The target is a Gcp-like domain-containing protein from Campylobacterota.

Target sequence: MQNPSHSCQLLVISIATPLLVGIYRNGVLVETISSEKKTSEILLPIIMDALEQYPVESIIYTRSPGSYMAIKLTYIMLKTIEIVRDIPCYGCSGFTLNDGQPIKAIGNLYFIKEKETIITKKYEQPPLTTFRLPQRIHDLELDEESTPEYLLPAV

Starting nanobody, numbered sequentially along the chain: QVQLQESGGGLVQPGGSLRLSCAASGFTSSIAAMGWFRQAPGKEREFVAASYEFVAGPNYADSVKGRFTISTDNAKNTVYLQMNSLNSGDTAVYYCAARRLGTTFSVDPERYDYWGQGTQVTVSS

Here is the predicted structure of the unmutated complex.
């Protein structure tokens, strides 16, 4: 956990569009960034700008569930930053950030959390789903693992 | 050209209420990317309130929580700030502000590109 008096944290939600990044100071949201651009194009510039302006001590990202490419790209960027800047990364579940609504997997397939399991379900029309940044970072439960969790079965 | 115009300020007794409005023009997109700030004499501008679709609930400065309410009317491109239970510490010029890029919320006034002219709120007995 961070030092709440002077610490800043980033929260990255890259498993849906728009890409959302929240900047937290002393546990409280102080800035948001959103973008419709591809994660590969915009996420690193957003993070680097934040690192220049805030004393970021950790970065949290949605490690599951979601698009394999979105999660992988995010993790690779964050791991590189961890190595270069000594800023650890942590993971959280996307379901904690969209009120448990469906999360897009691929095509018209969506991840659904039912009780203690995650399944996929096909939707003929895109279901309503909205991700939101919490006002306080401490409301967010971190996973024990920080590595990506890819939930689609091997082909 | 983006233009922001505040209105609704005035003189009010302690415990009274005012409703501020900010009308926006010249935007190519929704005005949901706006916030409210205030500046008392001799002090720096400070964050008051903002609301954004992708943040859980509206954000308020601690000094105004429970007393102020932000709302929007997208059909009129207008943002409102309902101010209740006003006290002398709320005396300030109130500004609405907008960002050019990518976000609707920051507590830092230096992150905002467009500013209204301000509307004076004075709380005195």
């Amino acid at each position: 956990m961070q030092n709440p008096s002077h610490s800043c944290q980033l929260l990255v939600i890259s498993i849906a569009t728009p890409l959302l990044v929240g900047i937290y100071r002393n546990g409280v949201l102080v800035e948001t960034i959103s973008s419709e651009k591809k994660t590969s194009e915009i996420l690193l510039p957003i993070i680097m700008d934040a690192l220049e302006q805030y004393p970021v001590e950790s970065i949290i990202y949605t490690r599951s569930p979601g698009s394999y490419m979105a999660i992988k790209l995010t993790y690779i960027m964050l791991k590189t930053i961890e190595i270069v800047r000594d800023i650890p990364c942590y993971g959280c579940s996307g379901f904690t950030l969209n009120d448990g609504q469906p999360i897009k997997a691929i095509g018209n397939l969506y991840f659904i959390k039912e009780k203690e399991t995650i399944i996929t379900k096909k939707y003929e029309q895109p279901p309503l789903t909205t991700f939101r940044l919490p006002q306080r970072i401490h409301d967010l439960e971190l996973d024990e693992e920080s590595t990506p969790e890819y939930l689609l079965p091997a082909v | 050209q983006v233009q922001l115009q505040e209105s609704g300020g005035g003189l009010v007794q302690p415990g009274g209420s005012l409703r501020l409005s900010c009308a926006a023009s010249g935007f190519t997109s929704s005005i949901a990317a706006m916030g409210w700030f205030r500046q008392a004499p001799g002090k720096e501008r400070e964050f008051v309130a903002a609301s954004y679709e992708f943040v859980a609930g509206p954000n308020y400065a601690d000094s105004v929580k429970g007393r102020f309410t932000i709302s929007t009317d997208n059909a009129k491109n207008t943002v409102y700030l309902q101010m209740n239970s006003l006290n002398s510490g709320d005396t300030a010029v109130y500004y609405c502000a907008a960002r050019r890029l990518g976000t609707t919320f920051s507590v830092d006034p230096e992150r905002y590109d467009y500013w209204g002219q301000g509307t004076q709120v004075t709380v005195s007995s």

Every structure here, and every gain, loss or neutral effect, is a computational estimate rather than a measurement.

## Mutant 1

G102F replaces a CDR3 glycine that grazes target S34. The prediction is a large drop in binding, with no reliable bound structure. A bulky ring may not fit so near the target. The starting nanobody remains the working design.

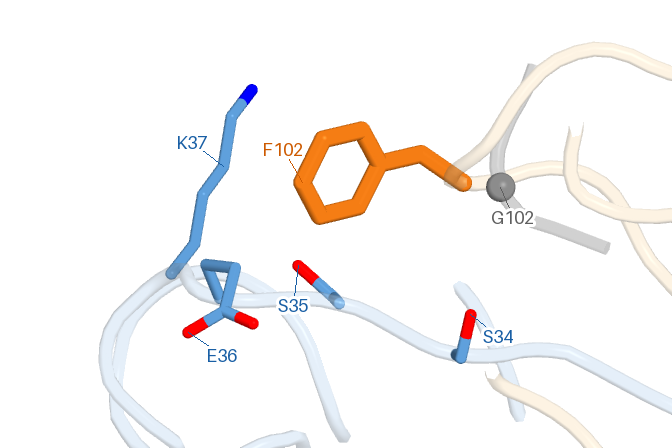
G102F overlaid on the earlier pose near target S34 to K37, with old side chains gray, new ones orange and target residues blue. Here and below, any dashes link polar atoms that lie close in one sampled model; the discussion ignores those that don't recur across predictions.

## Mutant 2

T103S, F105M and R111S alter CDR3. T103 brushes target S34, F105 lies along target L29 to T32, and R111 forms a salt bridge with target E31 and a hydrogen bond with target Q53. The set appears to impair predicted binding severely, leaving no trustworthy pose. Losing both the ring and the positive charge may be responsible.

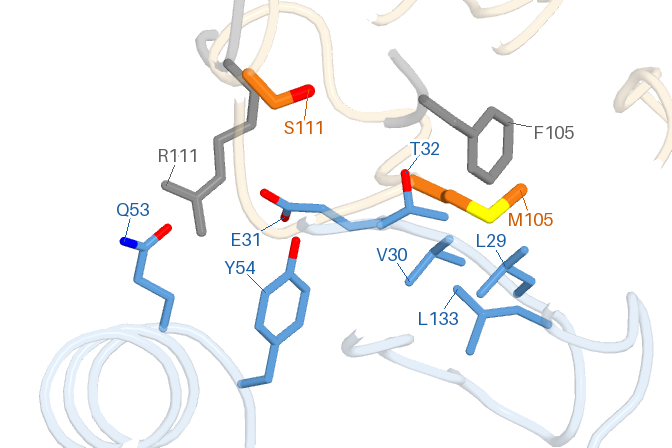
F105M and R111S overlaid near target L29 to T32, Q53 and Y54.

## Mutant 3

Y52M, A56P and N59R alter CDR2. Y52 hydrogen-bonds to target S34, the A56 backbone to target L133 and Q135, and N59 skims target L29 and Q135. The computed result is a large loss, and the placement is uncertain. Proline lacks an amide hydrogen, so it may disrupt the backbone pairing with L133.

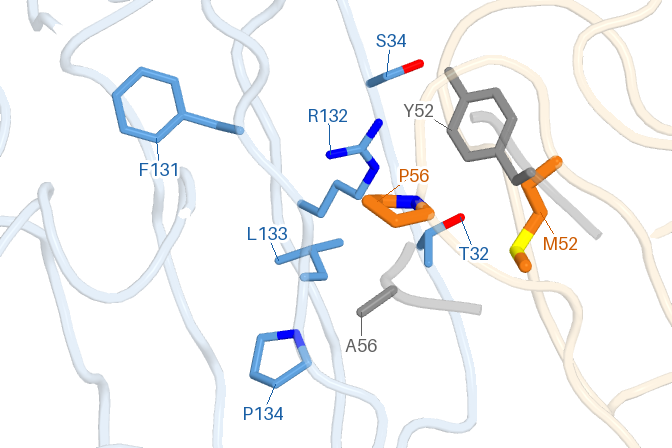
A56P and Y52M overlaid near target T32, S34 and F131 to P134.

## Mutant 4

Y52E, P58R and G102T change the residue bonded to target S34, a proline whose backbone bonds to target Q135, and the glycine beside S34. Relative to the working design, this mutant is predicted to bind far worse. With no dependable complex, the cause cannot be assigned to any one replacement.

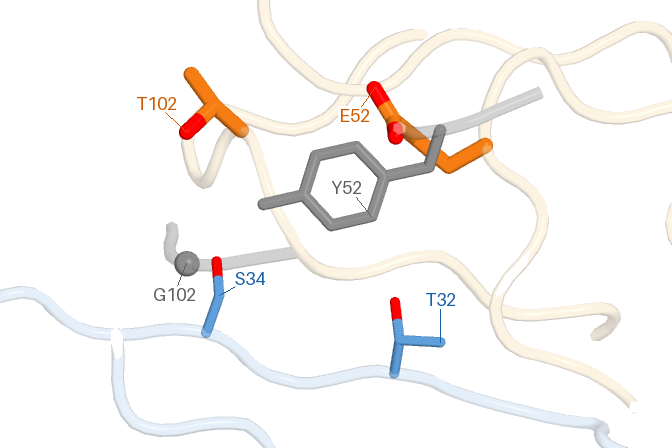
G102T and Y52E overlaid near target T32 and S34.

## Mutant 5

P58V and F105M change the proline at target Q135 and the ring along target L29 to T32. With both applied, modelled binding is greatly reduced and no convincing pose emerges. Flexible methionine may cover this strand less well than a flat ring, although valine could also contribute.

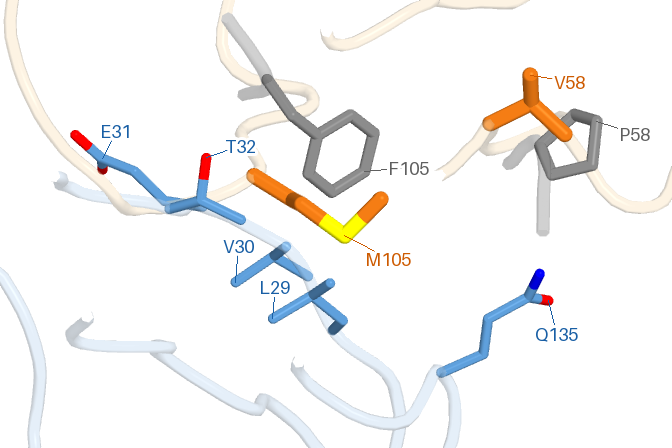
F105M and P58V overlaid near target L29 to T32 and Q135.

## Mutant 6

A56Y, N59Y and F105H replace the alanine paired with target L133, the asparagine near target Q135, and the ring over target L29 to T32. The nanobody becomes a much weaker predicted binder, without a settled position. The tyrosines may crowd CDR2, and histidine offers a smaller, more polar packing surface.

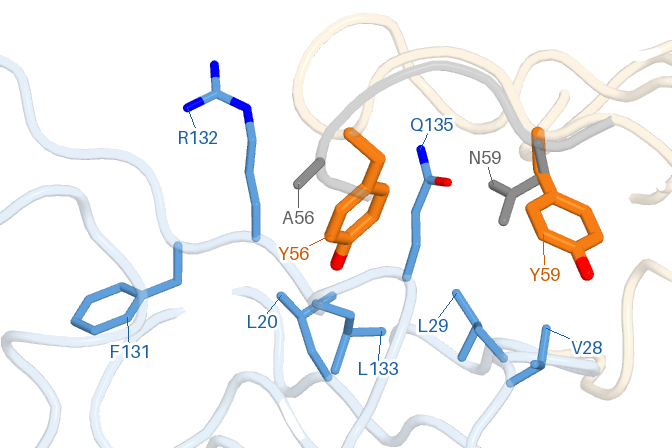
A56Y and N59Y overlaid near target L20, L29, L133 and Q135.

## Mutant 7

G57F, F105Y and R111T affect a backbone bond to target Q135, the packing along target L29 to T32, and the salt bridge to target E31. The prediction is sharply reduced binding, with no credible pose. Phenylalanine may strain a loop shaped around glycine, and threonine cannot supply the charge. The starting nanobody is still the working design.

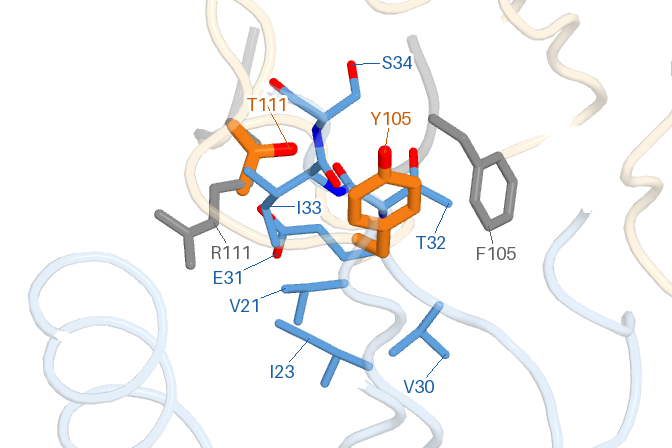
F105Y and R111T overlaid near target V30 to S34.

## Mutant 8

P58N replaces the proline bonded to target Q135, and R99N removes a CDR3 salt bridge to target E31. The pair appears to improve predicted binding and enters the working design. N58 keeps the backbone bond, while N99 makes no lasting contact. The contacts do not explain the gain, but the R99 bridge seems dispensable.

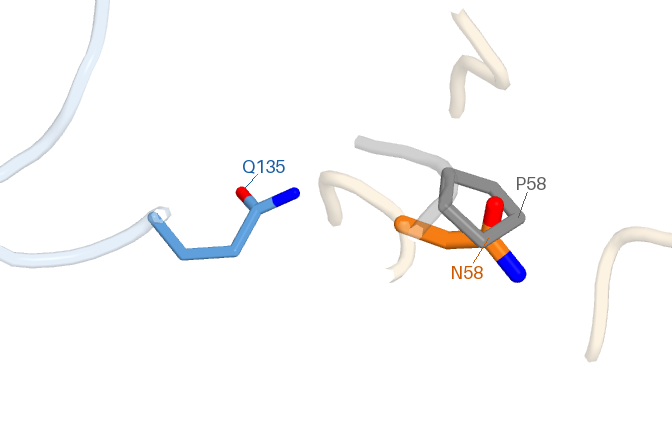
P58N beside target Q135.

## Mutant 9

E53I and F54L alter adjacent CDR2 residues. The E53 backbone bonds to target R132, while F54 rests against target P18 and L20 and pairs its backbone with target L133. The computed result is a heavy loss, with no reliable structure. Leucine may cover this hydrophobic patch poorly, though its effect is not isolated.

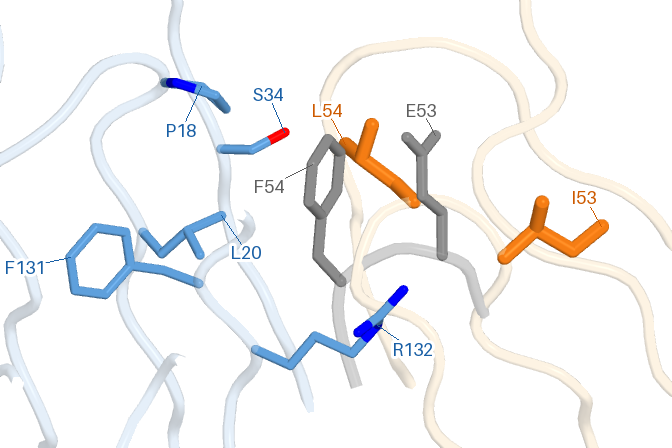
F54L and E53I overlaid near target P18, L20 and R132.

## Mutant 10

T104G removes a CDR3 side chain that hydrogen-bonds to the backbone of target T32. Relative to the working design, the mutant is predicted to bind better, and it is carried forward. G104 only grazes T32, so no new contact accounts for this. Glycine may let the loop settle more comfortably along the strand.

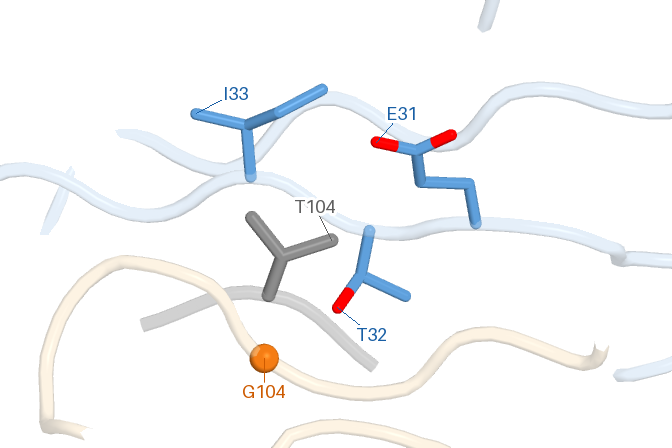
T104G beside target E31, T32 and I33.

## Mutant 11

G104Y and F105W enlarge the glycine beside target T32 and the ring covering target L29, V30 and T32. With both applied, modelled binding is reduced, so neither is kept. Y104 reaches target I33 and W105 adds target E31, but binder R111 loses its bond to target Q53. The extra bulk may shift CDR3, offsetting the added packing.

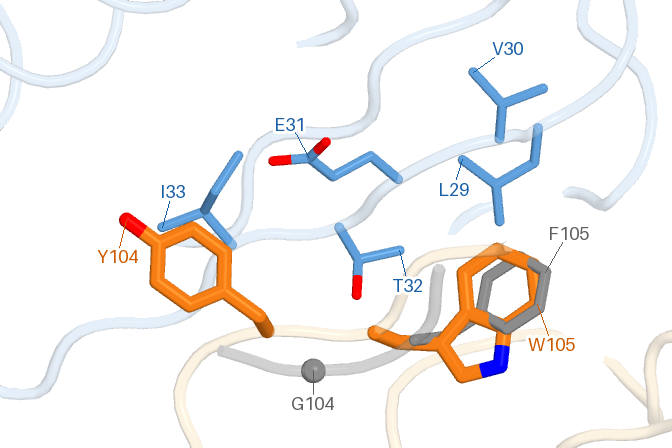
F105W and G104Y along target L29 to I33.

## Mutant 12

G102D replaces the glycine that lightly touches target I33 and S34. The nanobody becomes neither a tighter nor a weaker predicted binder, and glycine stays. D102 merely brushes S34, suggesting that a small polar side chain fits but finds no partner.

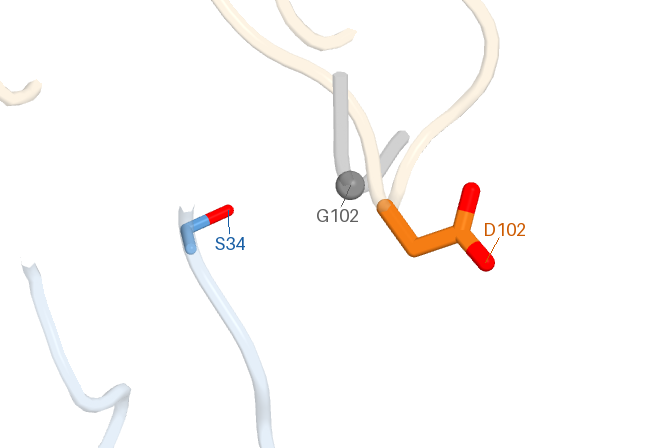
G102D beside target S34.

## Mutant 13

F54L and A56G shrink the residues whose backbones pair with target L133, the first of which also covers target P18 and L20. The prediction is much poorer binding, with the placement unresolved. Reduced hydrophobic coverage and a looser CDR2 are both plausible causes.

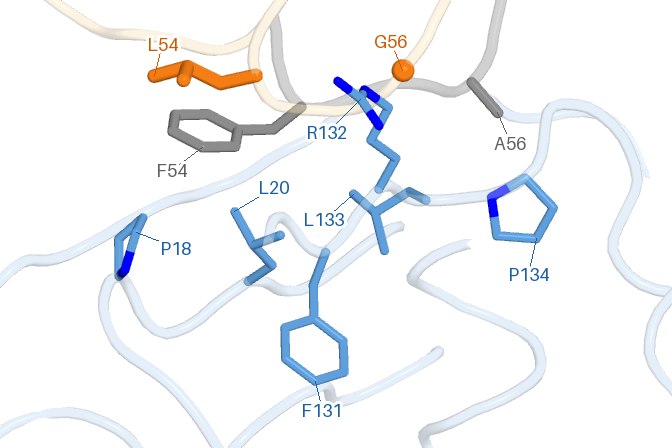
F54L and A56G overlaid near target P18, L20 and F131 to P134.

## Mutant 14

Y52E, F105Y and R111K come together. Y52 touches target T32 and bonds to target S34, F105 covers target L29, V30 and T32, and R111 engages target E31 and Q53. The combination appears to improve predicted binding and becomes the working design.

E52 hydrogen-bonds to T32, Y105 keeps its packing and adds a bond to the L29 backbone, and K111 preserves the salt bridge and the Q53 bond. Binder G102 and G104 gain backbone pairing with S34 and T32, respectively. A closer fit along the strand probably helps, though the credit is shared. Y52E and F105Y both appeared in earlier losses, so their context matters.

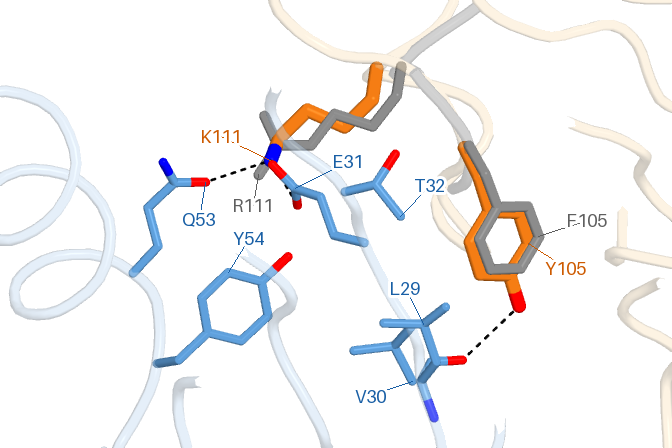
F105Y and R111K near target L29 to T32, Q53 and Y54.

## Mutant 15

F54L, Y105I and S106H replace the ring on target P18 and L20, the ring anchored to target L29, V30 and T32, and a serine against target E31. The computed result is a large loss relative to the working design.

L54 no longer reaches P18, I105 gives up its hydrogen bonds and packs only against V30 and E31, and H106 meets L29. Binder G102 and V107 lose their backbone pairing, and K111 loses target Q53. CDR3 seems to slip out of register, perhaps because it needs the ring at 105.

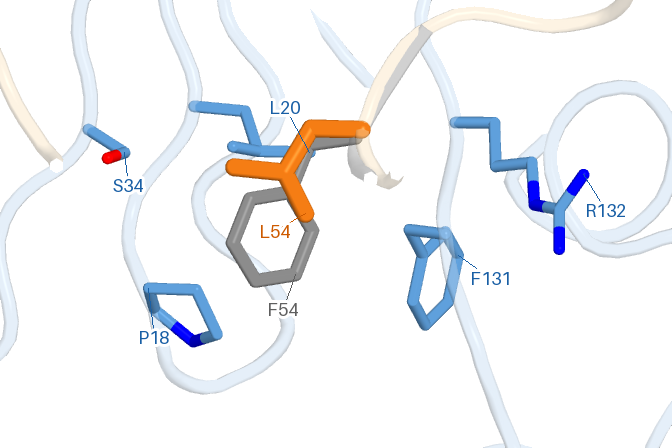
F54L near target P18, L20 and S34.

## Mutant 16

G57N changes a glycine now only skimming target Q135, and V107P a valine that packs against target V30 and pairs with its backbone. The mutant is predicted to bind far worse, with no trustworthy pose. Proline probably breaks that pairing, although asparagine may also disturb CDR2.

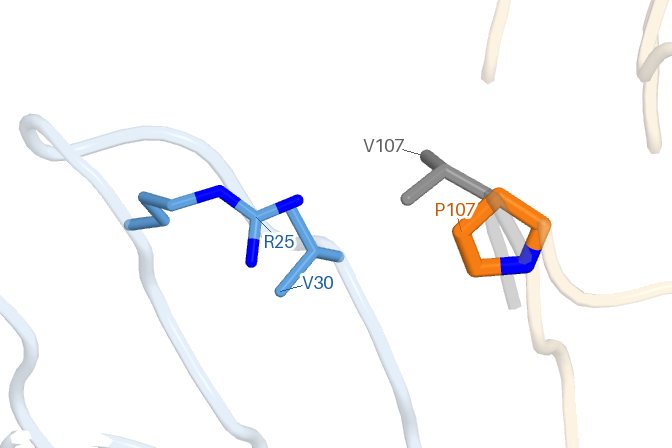
V107P near target R25 and V30.

## Mutant 17

E52D shortens the side chain bonded to target T32, and P109A replaces a CDR3 proline with no persistent target contact. With both applied, modelled binding is enhanced, and both are kept. D52 retains its T32 contacts and A109 stays clear of the target. Binder F54 gains packing against target S34, while A56 loses its bond to target Q135 and S106 its contact with target E31. The loops may seat better, but these exchanges do not clearly explain the gain.

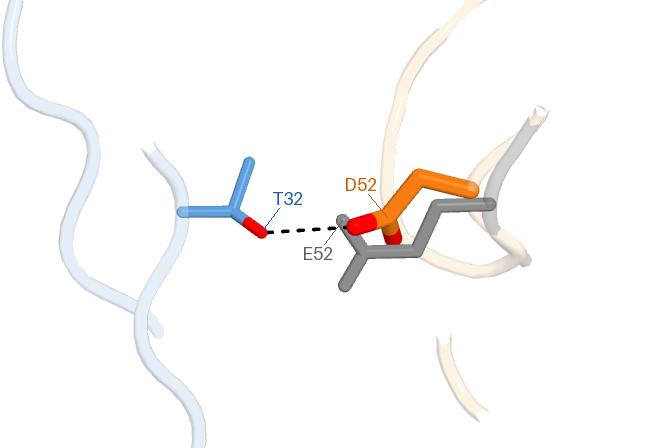
E52D beside target T32.

## Mutant 18

D52R, V55Q and G102E replace the aspartate on target T32, a valine against target L29, and the glycine whose backbone bonds to target S34. The nanobody becomes a far weaker predicted binder, and the working design stands.

R52 and E102 make only glancing contacts, and Q55 moves to target L20. Although binder Y105 picks up target E31, F54 leaves target P18 and L20, and E53 loses target R132. The longer polar side chains probably displace CDR2 from its hydrophobic seat.

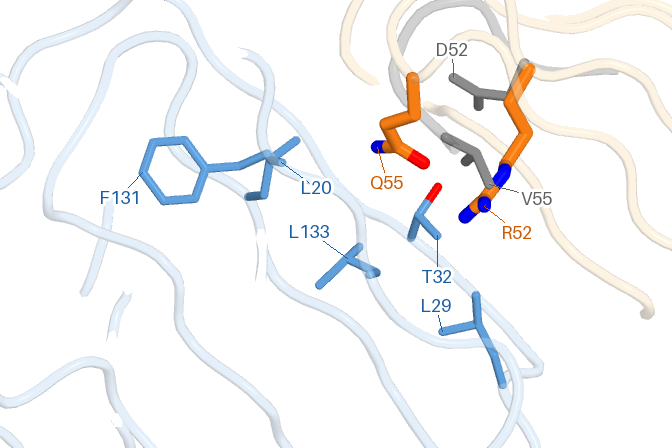
V55Q and D52R near target L20, L29 and T32, with the old binder overlaid on the new pose.

## What the predictions favor

The best design is mutant 17, which carries Y52D, P58N, R99N, T104G, F105Y, P109A and R111K. It is predicted to bind far better than the starting nanobody, with a confidently modelled interface.

Final sequence: QVQLQESGGGLVQPGGSLRLSCAASGFTSSIAAMGWFRQAPGKEREFVAASDEFVAGNNYADSVKGRFTISTDNAKNTVYLQMNSLNSGDTAVYYCAANRLGTGYSVDAEKYDYWGQGTQVTVSS

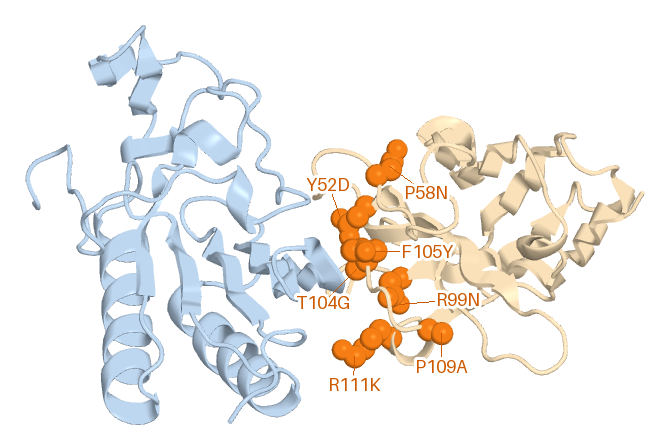
The final complex, with the target pale blue, the binder pale orange and the changed side chains as orange spheres.

Along target L29 to S34, the predictions favor a CDR3 that pairs backbone to backbone through binder positions 102, 104, 105 and 107. The preferred residues are glycine at 102 and 104, tyrosine or phenylalanine at 105, and valine at 107. A positive side chain at binder 111 complements target E31, whereas the charge at 99 appears unnecessary.

In CDR2, they favor phenylalanine at 54 against target P18 and L20, valine at 55 against target L29, and alanine at 56, with the backbones of 54 and 56 bonded to target L133. A short acidic residue at binder 52 suits target T32.

The replacements to avoid are bulky groups at binder 102 and 104, proline at 56 or 107, loss of the rings at 54 or 105, and loss of the charge at 111. Of these, only G102F is tested alone, so the others are inferences from combined replacements.